Reading a nanobody interface on a transcriptional regulator

The target is a transcriptional regulator from Erysipelotrichales, or possibly one domain of it. The site combines helical surfaces with neighbouring strand and loop residues. The binder is a nanobody, and numbering runs sequentially along each chain rather than following an antibody scheme.

Target sequence: MVKIYQSFNDIPSIFESKLRIQLLSYLHVAPFTFSKLKKMCNYSDGKIVGQLNVLIKEGYITQKKEIVNNKPQSTYTISEFGNQQFIDYIEFIKKLK

Starting nanobody: QVQLQESGGGLVQAGGSLRLSCAASGSHVGDYPNGWYRQAPGKQRELVAAISLSGVIAYANSVKGRFTISRDNAANTVYLQMNSLKPEDTAVYYCNVRAPDPSGIYHHYWGQGTQVTVSS

Predicted structure:
């Protein structure tokens, strides 16, 4: 199996933020609405939205807007790219131990 | 409107090589995440390789070390170099871009696909 990360210089800058790592760690497990992500994070709404948008633009997660019980909501899901990147990052970190 | 056109598919013997191309119009390939996905008969479409907006690359474990994704911004084209091909690589290969609609919501835009068939 070919290893993608061989040094710290290989780690994408997306993983330099504690909040982005935290969001990916949740979304790696299951899709979540913004309301649920907000409850799981101790950050302002604006900070959370800002980082979700970075993750969307970089291709790590997707957003789906829908109407549930006549209310709009956004649901976020890790993409296949984001999932692969999170796994690669975790495998590299595990080797440091 | 983003439009994607794949080319370079075909029939190849195991161990052989192919290079797929994805020409884009209606967007610049360097402005958005791009990727290659594949779908074999009776299976779900799956990631093969992708490149993020900032140039970060991921590969599916099944293709690491054999396939290389690249992006040529001047040609507005994304490539997939496929080496050491195996029969299990047989699939329709799709290129993909994730770009916002006028409302700012990101969607997947797909090409029509190109068939890759690897005989033993």
């Amino acid at each position: 199996m070919v290893k993608i990360y061989q040094s710290f210089n290989d780690i994408p800058s997306i993983f330099e933020s504690k909040l982005r790592i935290q969001l990916l760690s949740y979304l790696h497990v299951a899709p979540f609405t913004f309301s649920k992500l907000k409850k799981m994070c101790n950050y302002s709404d604006g900070k959370i939205v800002g980082q979700l948008n970075v993750l969307i633009k970089e291709g790590y997660i997707t957003q789906k807007k829908e109407i549930v019980n006549n209310k709009p909501q956004s649901t976020y899901t890790i993409s296949e790219f984001g999932n692969q990147q999170f796994i690669d990052y975790i495998e590299f970190i595990k080797k440091l131990k | 409107q983003v439009q994607l056109q794949e080319s370079g598919g075909g029939l190849v013997q195991a161990g052989g090589s192919l290079r797929l191309s994805c020409a884009a119009s209606g967007s610049h390939v360097g402005d958005y995440p791009n990727g290659w996905y594949r779908q074999a008969p009776g299976k779900q479409r799956e990631l093969v390789a992708a490149i993020s907006l900032s140039g970060v690359i991921a590969y599916a474990n099944s293709v690491k070390g054999r396939f290389t994704i690249s992006r040529d911004n001047a040609a507005n084209t994304v490539y997939l170099q496929m080496n050491s091909l195996k029969p299990e690589d047989t699939a329709v290969y799709y290129c993909n871009v994730r770009a916002p609609d006028p409302s700012g919501i990101y969607h997947h835009y797909w090409g029509q696909g190109t068939q890759v068939t690897v005989s033993s």

Every structure and outcome here is computed, and none has been checked by experiment. Each round makes substitutions in the current lead, initially the starting nanobody, and these are carried forward only if the variant does better.

Round 1. The binder's Tyr59, in CDR2, only grazes target Gln84. Would the binder be predicted to bind better or worse with valine in place of Tyr59? Result: Much worse, apparently. The variant cannot be placed reliably on the target. So faint a contact does not explain this, and the tyrosine may instead support the nanobody's own structure.

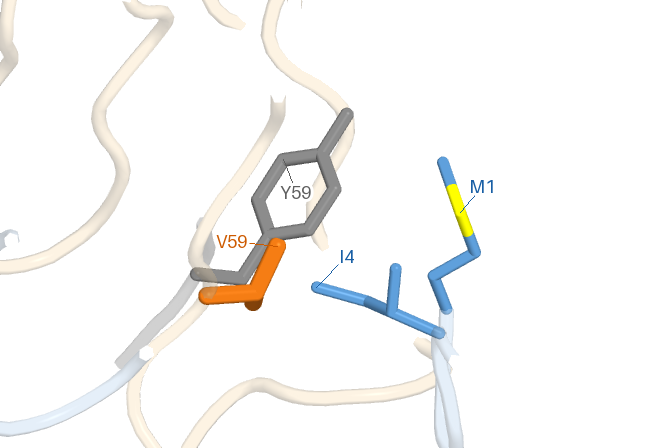
Valine in place of Tyr59 near target Met1 and Ile4, with the old side chain gray, the new one orange and target residues blue. These views use one predicted model apiece and draw its polar contacts as dashes; some don't hold up in repeat predictions, and the text doesn't count them.

Round 2. In CDR2, binder Leu53 rests against target Lys57 and Glu58, while Ser54 hydrogen-bonds to that glutamate through both backbone and side chain. What is the predicted effect of proline in place of Leu53 and tyrosine in place of Ser54? Result: Strongly negative. No dependable binding arrangement emerges. Proline could constrain the loop and tyrosine could crowd the glutamate, but their effects cannot be separated.

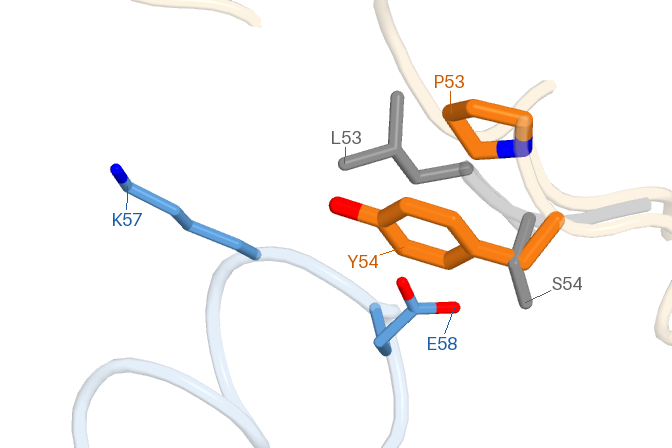
Proline at 53 and tyrosine at 54, laid onto the earlier design's pose, with target Lys57 and Glu58.

Round 3. In CDR3, binder Ile105 touches target Lys65, and Tyr106 lies against target Ile56 and Lys57. Is tyrosine in place of Ile105, with tryptophan in place of Tyr106, a predicted gain, loss or wash? Result: A large loss. The modelled complex becomes uncertain. Both side chains grow, so crowding is plausible, though either could be responsible.

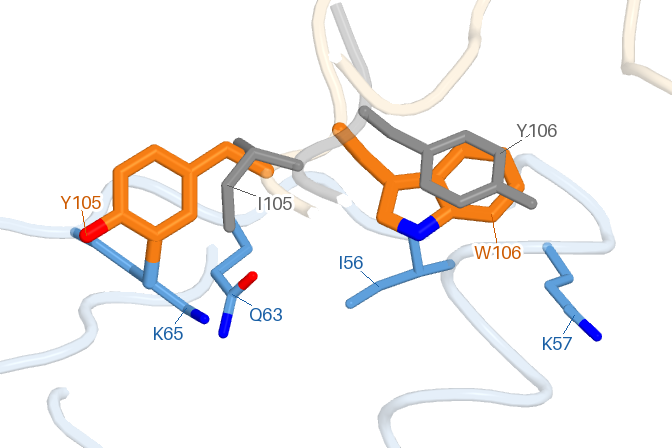
Tyrosine at 105 and tryptophan at 106, with target Ile56, Lys57, Gln63 and Lys65.

Round 4. Binder Leu53 contacts target Lys57 and Glu58, and binder Tyr59 brushes target Gln84. Does predicted binding get worse or better with tyrosine in place of Leu53 and leucine in place of Tyr59? Result: Much worse, most likely. There is no trustworthy pose to inspect. Extra bulk at 53, the missing ring at 59, or both may be to blame.

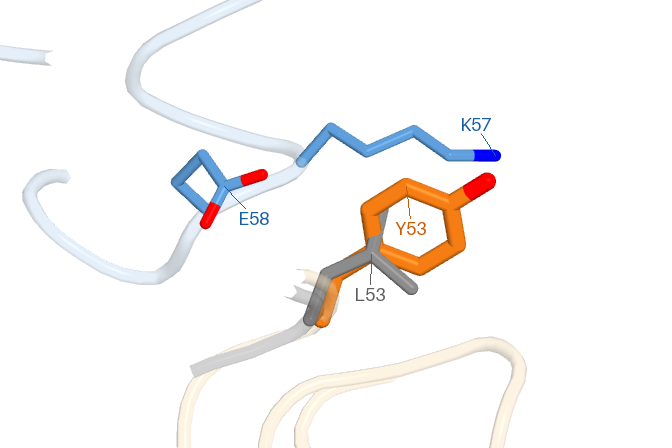
Tyrosine in place of Leu53, with target Lys57 and Glu58.

Round 5. Binder Pro33, in CDR1, sits against target Gly59, and binder Ser54 hydrogen-bonds to target Glu58. Would modelled binding be better or worse with alanine in place of Pro33 and histidine in place of Ser54? Result: Far worse, it seems. The variant finds no convincing position. Alanine offers less nonpolar surface and histidine needs more room than serine, but this pair isolates neither effect.

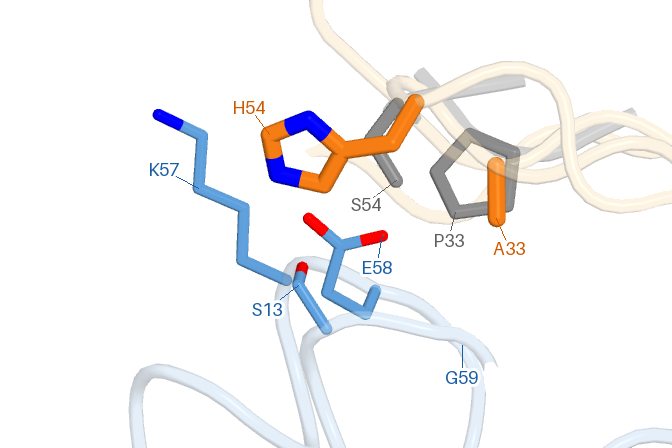
Alanine at 33 and histidine at 54, with target Ser13, Lys57, Glu58 and Gly59.

Round 6. Binder Pro33 touches target Gly59, and Val56 in CDR2 touches target Pro12 and Phe81. What is the predicted effect of leucine in place of Pro33 and histidine in place of Val56? Result: Positive, and this becomes the current lead. Leu33 reaches both Gly59 and Phe81, while His56 keeps only Pro12. Backbone hydrogen bonds from binder Ser54 to target Glu58 and binder Ile57 to target Gln85 disappear. New nonpolar contact at 33 may outweigh these losses, although neither substitution can be credited alone.

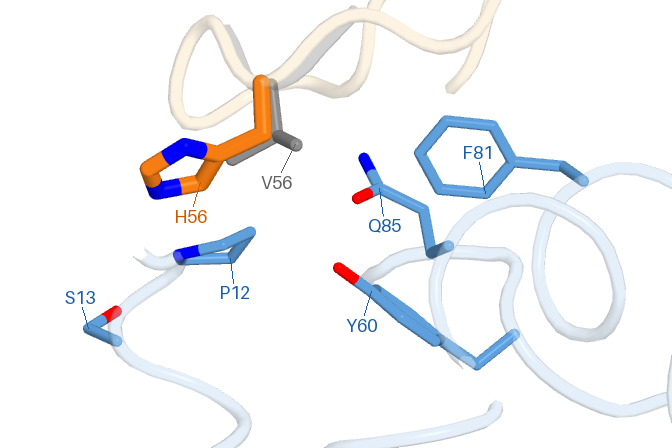
Histidine in place of Val56, with target Pro12, Ser13, Tyr60, Phe81 and Gln85.

Round 7. Binder Ser54 now makes just its side-chain hydrogen bond to target Glu58. Is histidine in place of Ser54, on its own, an expected gain, loss or wash? Result: A large loss. Histidine keeps the bond, and binder Ile57 and Arg98 gain backbone-mediated bonds to target Gln85 and Ile56 respectively. However, binder Ser52 loses its bond to Glu58, Leu53 leaves target Lys57, and Ala58 leaves target Gln85. The rigid ring probably shifts CDR2.

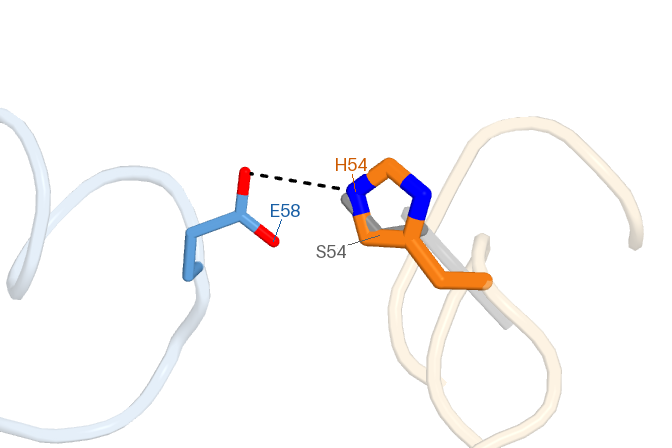
Histidine in place of Ser54, with target Glu58.

Round 8. Binder Tyr59 still only skims target Gln84. Does computed binding get worse or better with leucine in place of Tyr59? Result: Worse, most likely. Leucine reaches target Ile4, but three hydrogen bonds go: binder Leu47 to target Glu80, binder Ser52 to target Glu58, and binder Asn61 to target Gln84. As with valine, this suggests that the tyrosine helps position the residues around it.

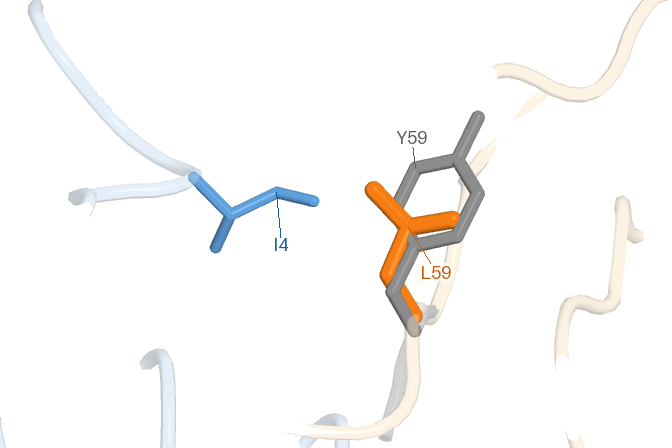
Leucine in place of Tyr59, with target Ile4.

Round 9. Binder Ala50, in CDR2, lies against target Phe81. Would the binder be expected to bind better or worse with tyrosine in place of Ala50? Result: Much worse, apparently. No credible complex is obtained. A methyl group already reaches the phenylalanine, so there is probably no space for a second ring.

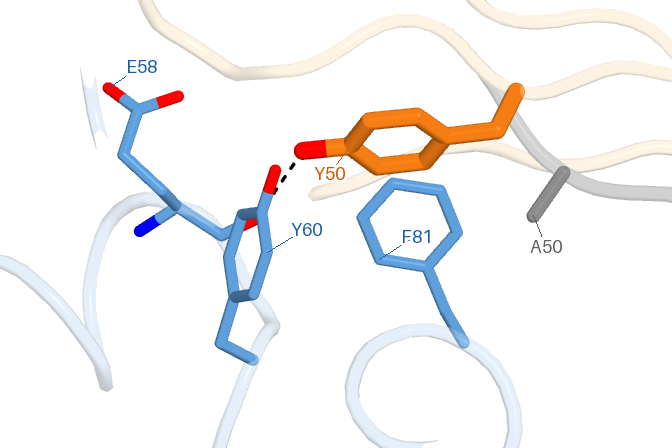
Tyrosine in place of Ala50, with target Glu58, Tyr60 and Phe81.

Round 10. Binder Ser54 hydrogen-bonds to target Glu58. What is the predicted effect of arginine in place of Ser54? Result: Neutral, so the current lead keeps serine. Arginine lies along Glu58 and forms a salt bridge with it, while binder Ser52 loses its bond to that residue. The changes may cancel, and a flexible, positive side chain seems easier to accommodate than histidine.

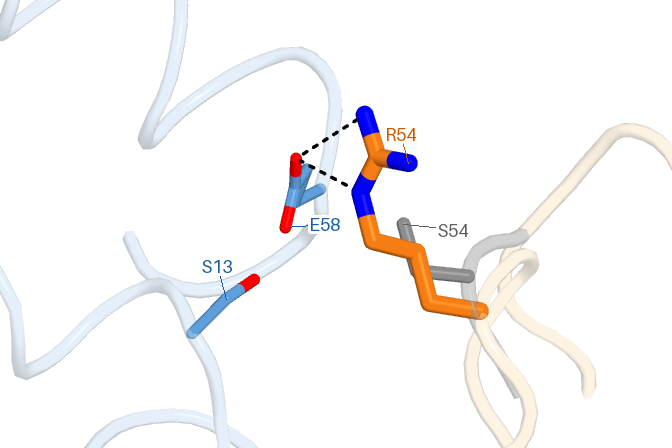
Arginine in place of Ser54, with target Ser13 and Glu58.

Round 11. The same serine again starts out bonded to target Glu58. Is glutamate in place of binder Ser54 a predicted gain, loss or wash? Result: A large loss. The binder's placement becomes unreliable. Repulsion between two neighbouring carboxylates is the likely cause, consistent with the tolerance for arginine.

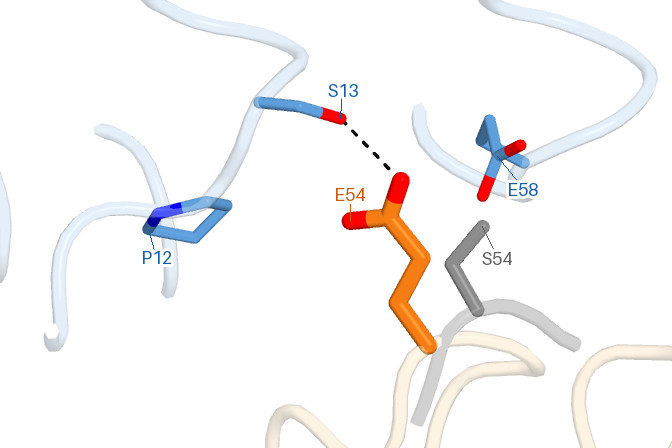
Glutamate in place of Ser54, with target Pro12, Ser13 and Glu58.

Round 12. Binder Leu33 spans target Gly59 and Phe81. Does modelled binding get worse or better with asparagine in place of Leu33? Result: Far worse, most likely. The prediction settles on no clear arrangement. Asparagine is close to leucine in size but polar, which suggests that this spot needs a nonpolar side chain.

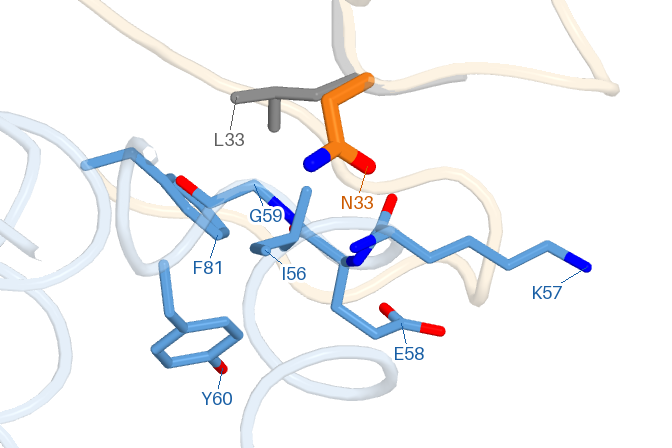
Asparagine in place of Leu33, laid onto the earlier design's pose, with nearby target residues including Gly59 and Phe81.

Round 13. Binder Arg98, in CDR3, hydrogen-bonds to the backbone of target Ile61. Would predicted binding be better or worse with phenylalanine in place of Arg98? Result: Better, and Phe98 joins Leu33 and His56 in the current lead. The ring covers target Ile56, Gly59 and Thr62. This broad contact apparently outweighs losing both the arginine's bond and the one from binder Ser52 to target Glu58.

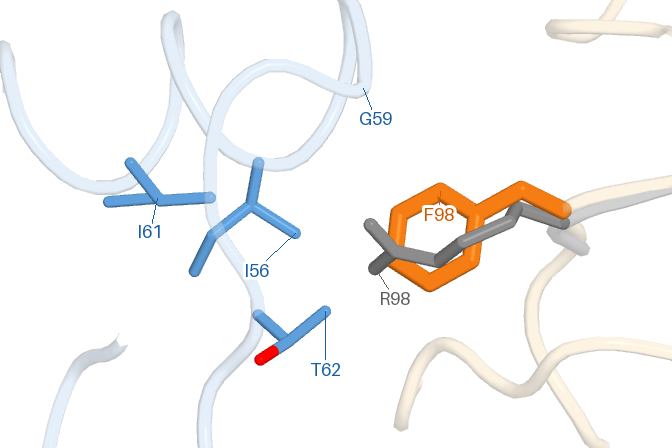
Phenylalanine in place of Arg98, with target Ile56, Gly59, Ile61 and Thr62.

Round 14. Binder Phe98 lies over target Ile56, Gly59 and Thr62. What is the expected effect of aspartate in place of Phe98? Result: Negative. Aspartate makes only glancing contact with Ile56 and Gly59. A short, charged side chain probably leaves this largely nonpolar patch uncovered.

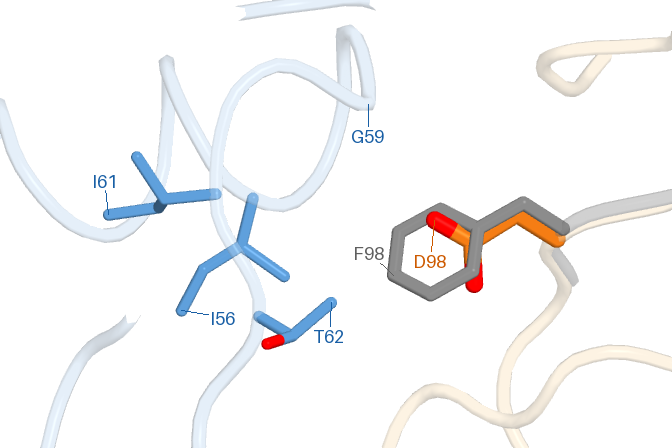
Aspartate in place of Phe98, with target Ile56, Gly59, Ile61 and Thr62.

Round 15. Binder Ala58, in CDR2, nestles against target Phe81, Gln84 and Gln85. Is glutamine in place of Ala58 a computed gain, loss or wash? Result: A large loss. Glutamine still touches Phe81 and Gln84, and it hydrogen-bonds to target Gln85 and Asp88. However, the salt bridge from binder Lys64 to Asp88 disappears. The new bonds may not repay that loss and the cost of fitting a longer polar group here.

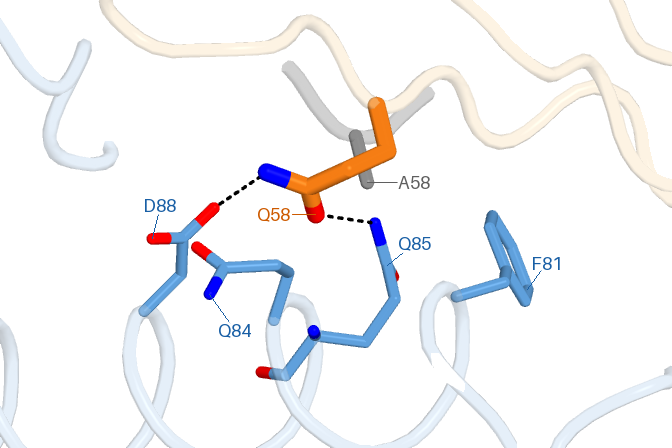
Glutamine in place of Ala58, with target Phe81, Gln84, Gln85 and Asp88.

Round 16. Binder His56 touches target Pro12, and binder Ala58 touches target Phe81, Gln84 and Gln85. Does predicted binding get worse or better with valine in place of His56 and glycine in place of Ala58? Result: Most likely neither, so the current lead stands. Valine contacts both Pro12 and Phe81, and binder Leu47 also reaches Phe81, while glycine scarcely meets alanine's three partners. These changes may offset each other.

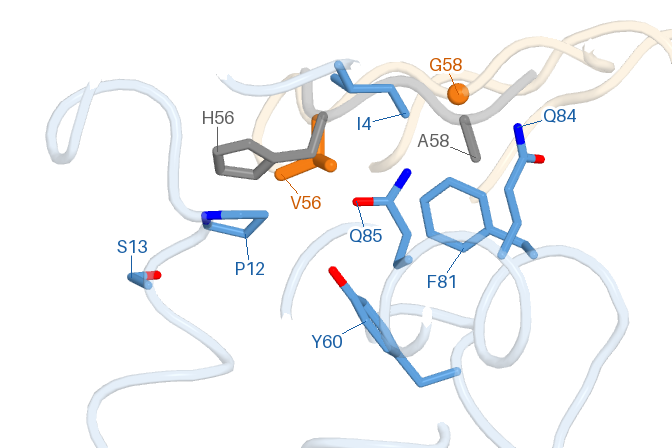
Valine at 56 and glycine at 58, with nearby target residues including Pro12, Phe81, Gln84 and Gln85.

Round 17. Binder Leu33 contacts target Gly59 and Phe81, while Ile57 in CDR2 lightly brushes target Phe81 and Gln85. Would modelled binding be better or worse with asparagine in place of Leu33 and leucine in place of Ile57? Result: Much worse, apparently. Asn33 hydrogen-bonds to the backbone of target Lys57, and the backbone of Leu57 bonds to Gln85. Binder Ala58 loses Gln85, and Phe98 loses target Ile56. Given round 12, asparagine is the likelier cause, though the leucine is not tested alone.

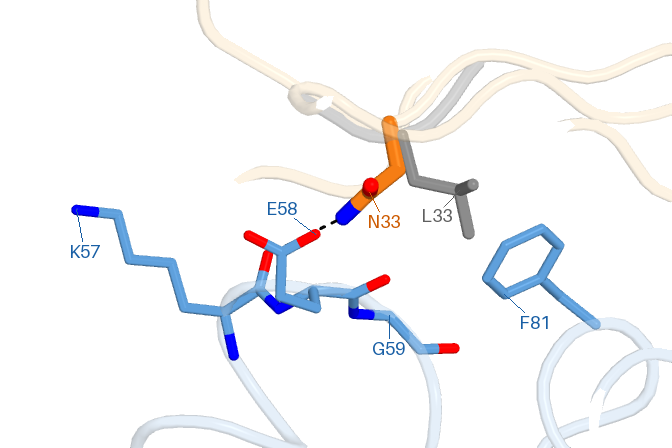
Asparagine in place of Leu33, with target Lys57, Glu58, Gly59 and Phe81.

Round 18. Binder Ser52, in CDR2, touches target Phe81 but no longer bonds to target Glu58. What is the predicted effect of asparagine in place of Ser52? Result: Positive, making this the current lead. Asparagine keeps the Phe81 contact and hydrogen-bonds to both the side chain and backbone of Glu58, although binder Ala58 loses touch with target Gln85. The longer amide probably spans a gap that serine does not.

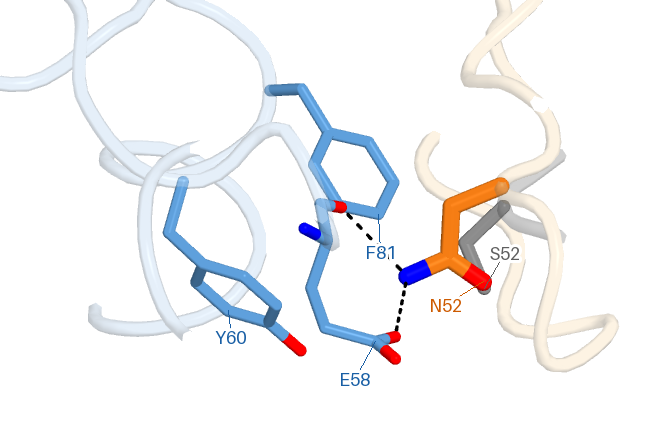
Asparagine in place of Ser52, with target Glu58, Tyr60 and Phe81.

The best design overall carries Leu33, Asn52, His56 and Phe98. It is predicted to bind far better than the starting nanobody, with a confidently modelled interface.

Final nanobody: QVQLQESGGGLVQAGGSLRLSCAASGSHVGDYLNGWYRQAPGKQRELVAAINLSGHIAYANSVKGRFTISRDNAANTVYLQMNSLKPEDTAVYYCNVFAPDPSGIYHHYWGQGTQVTVSS

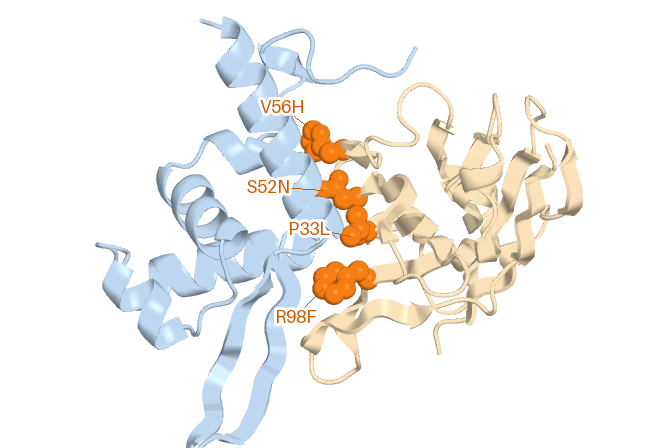
The whole final complex, with the target pale blue, the binder pale orange and side chains that differ from the start shown as orange spheres.

The predictions favor nonpolar cover around target Phe81 and Gly59. On the binder, that means leucine at 33, a small residue such as alanine at 50, and phenylalanine at 98, which extends to target Ile56 and Thr62. Binder Leu53 and Tyr106 add contact around target Lys57, though neither is varied alone. At 56, against target Pro12, histidine has no demonstrated advantage over valine.

Target Glu58 is the main polar partner, and the predictions favor meeting it with asparagine at binder position 52 and serine or arginine at 54. The framework also contributes: binder Leu47 hydrogen-bonds to target Glu80, Asn61 to target Gln84, and Lys64 pairs with target Asp88. Keeping binder position 58 small appears to preserve that salt bridge, and Tyr59 seems worth retaining despite its slight direct contact.

The binder substitutions to avoid, by these predictions, are asparagine at 33, tyrosine at 50, histidine or glutamate at 54, glutamine at 58, valine or leucine at 59, and aspartate at 98. New hydrogen bonds appear to help when they leave the surrounding fit largely intact.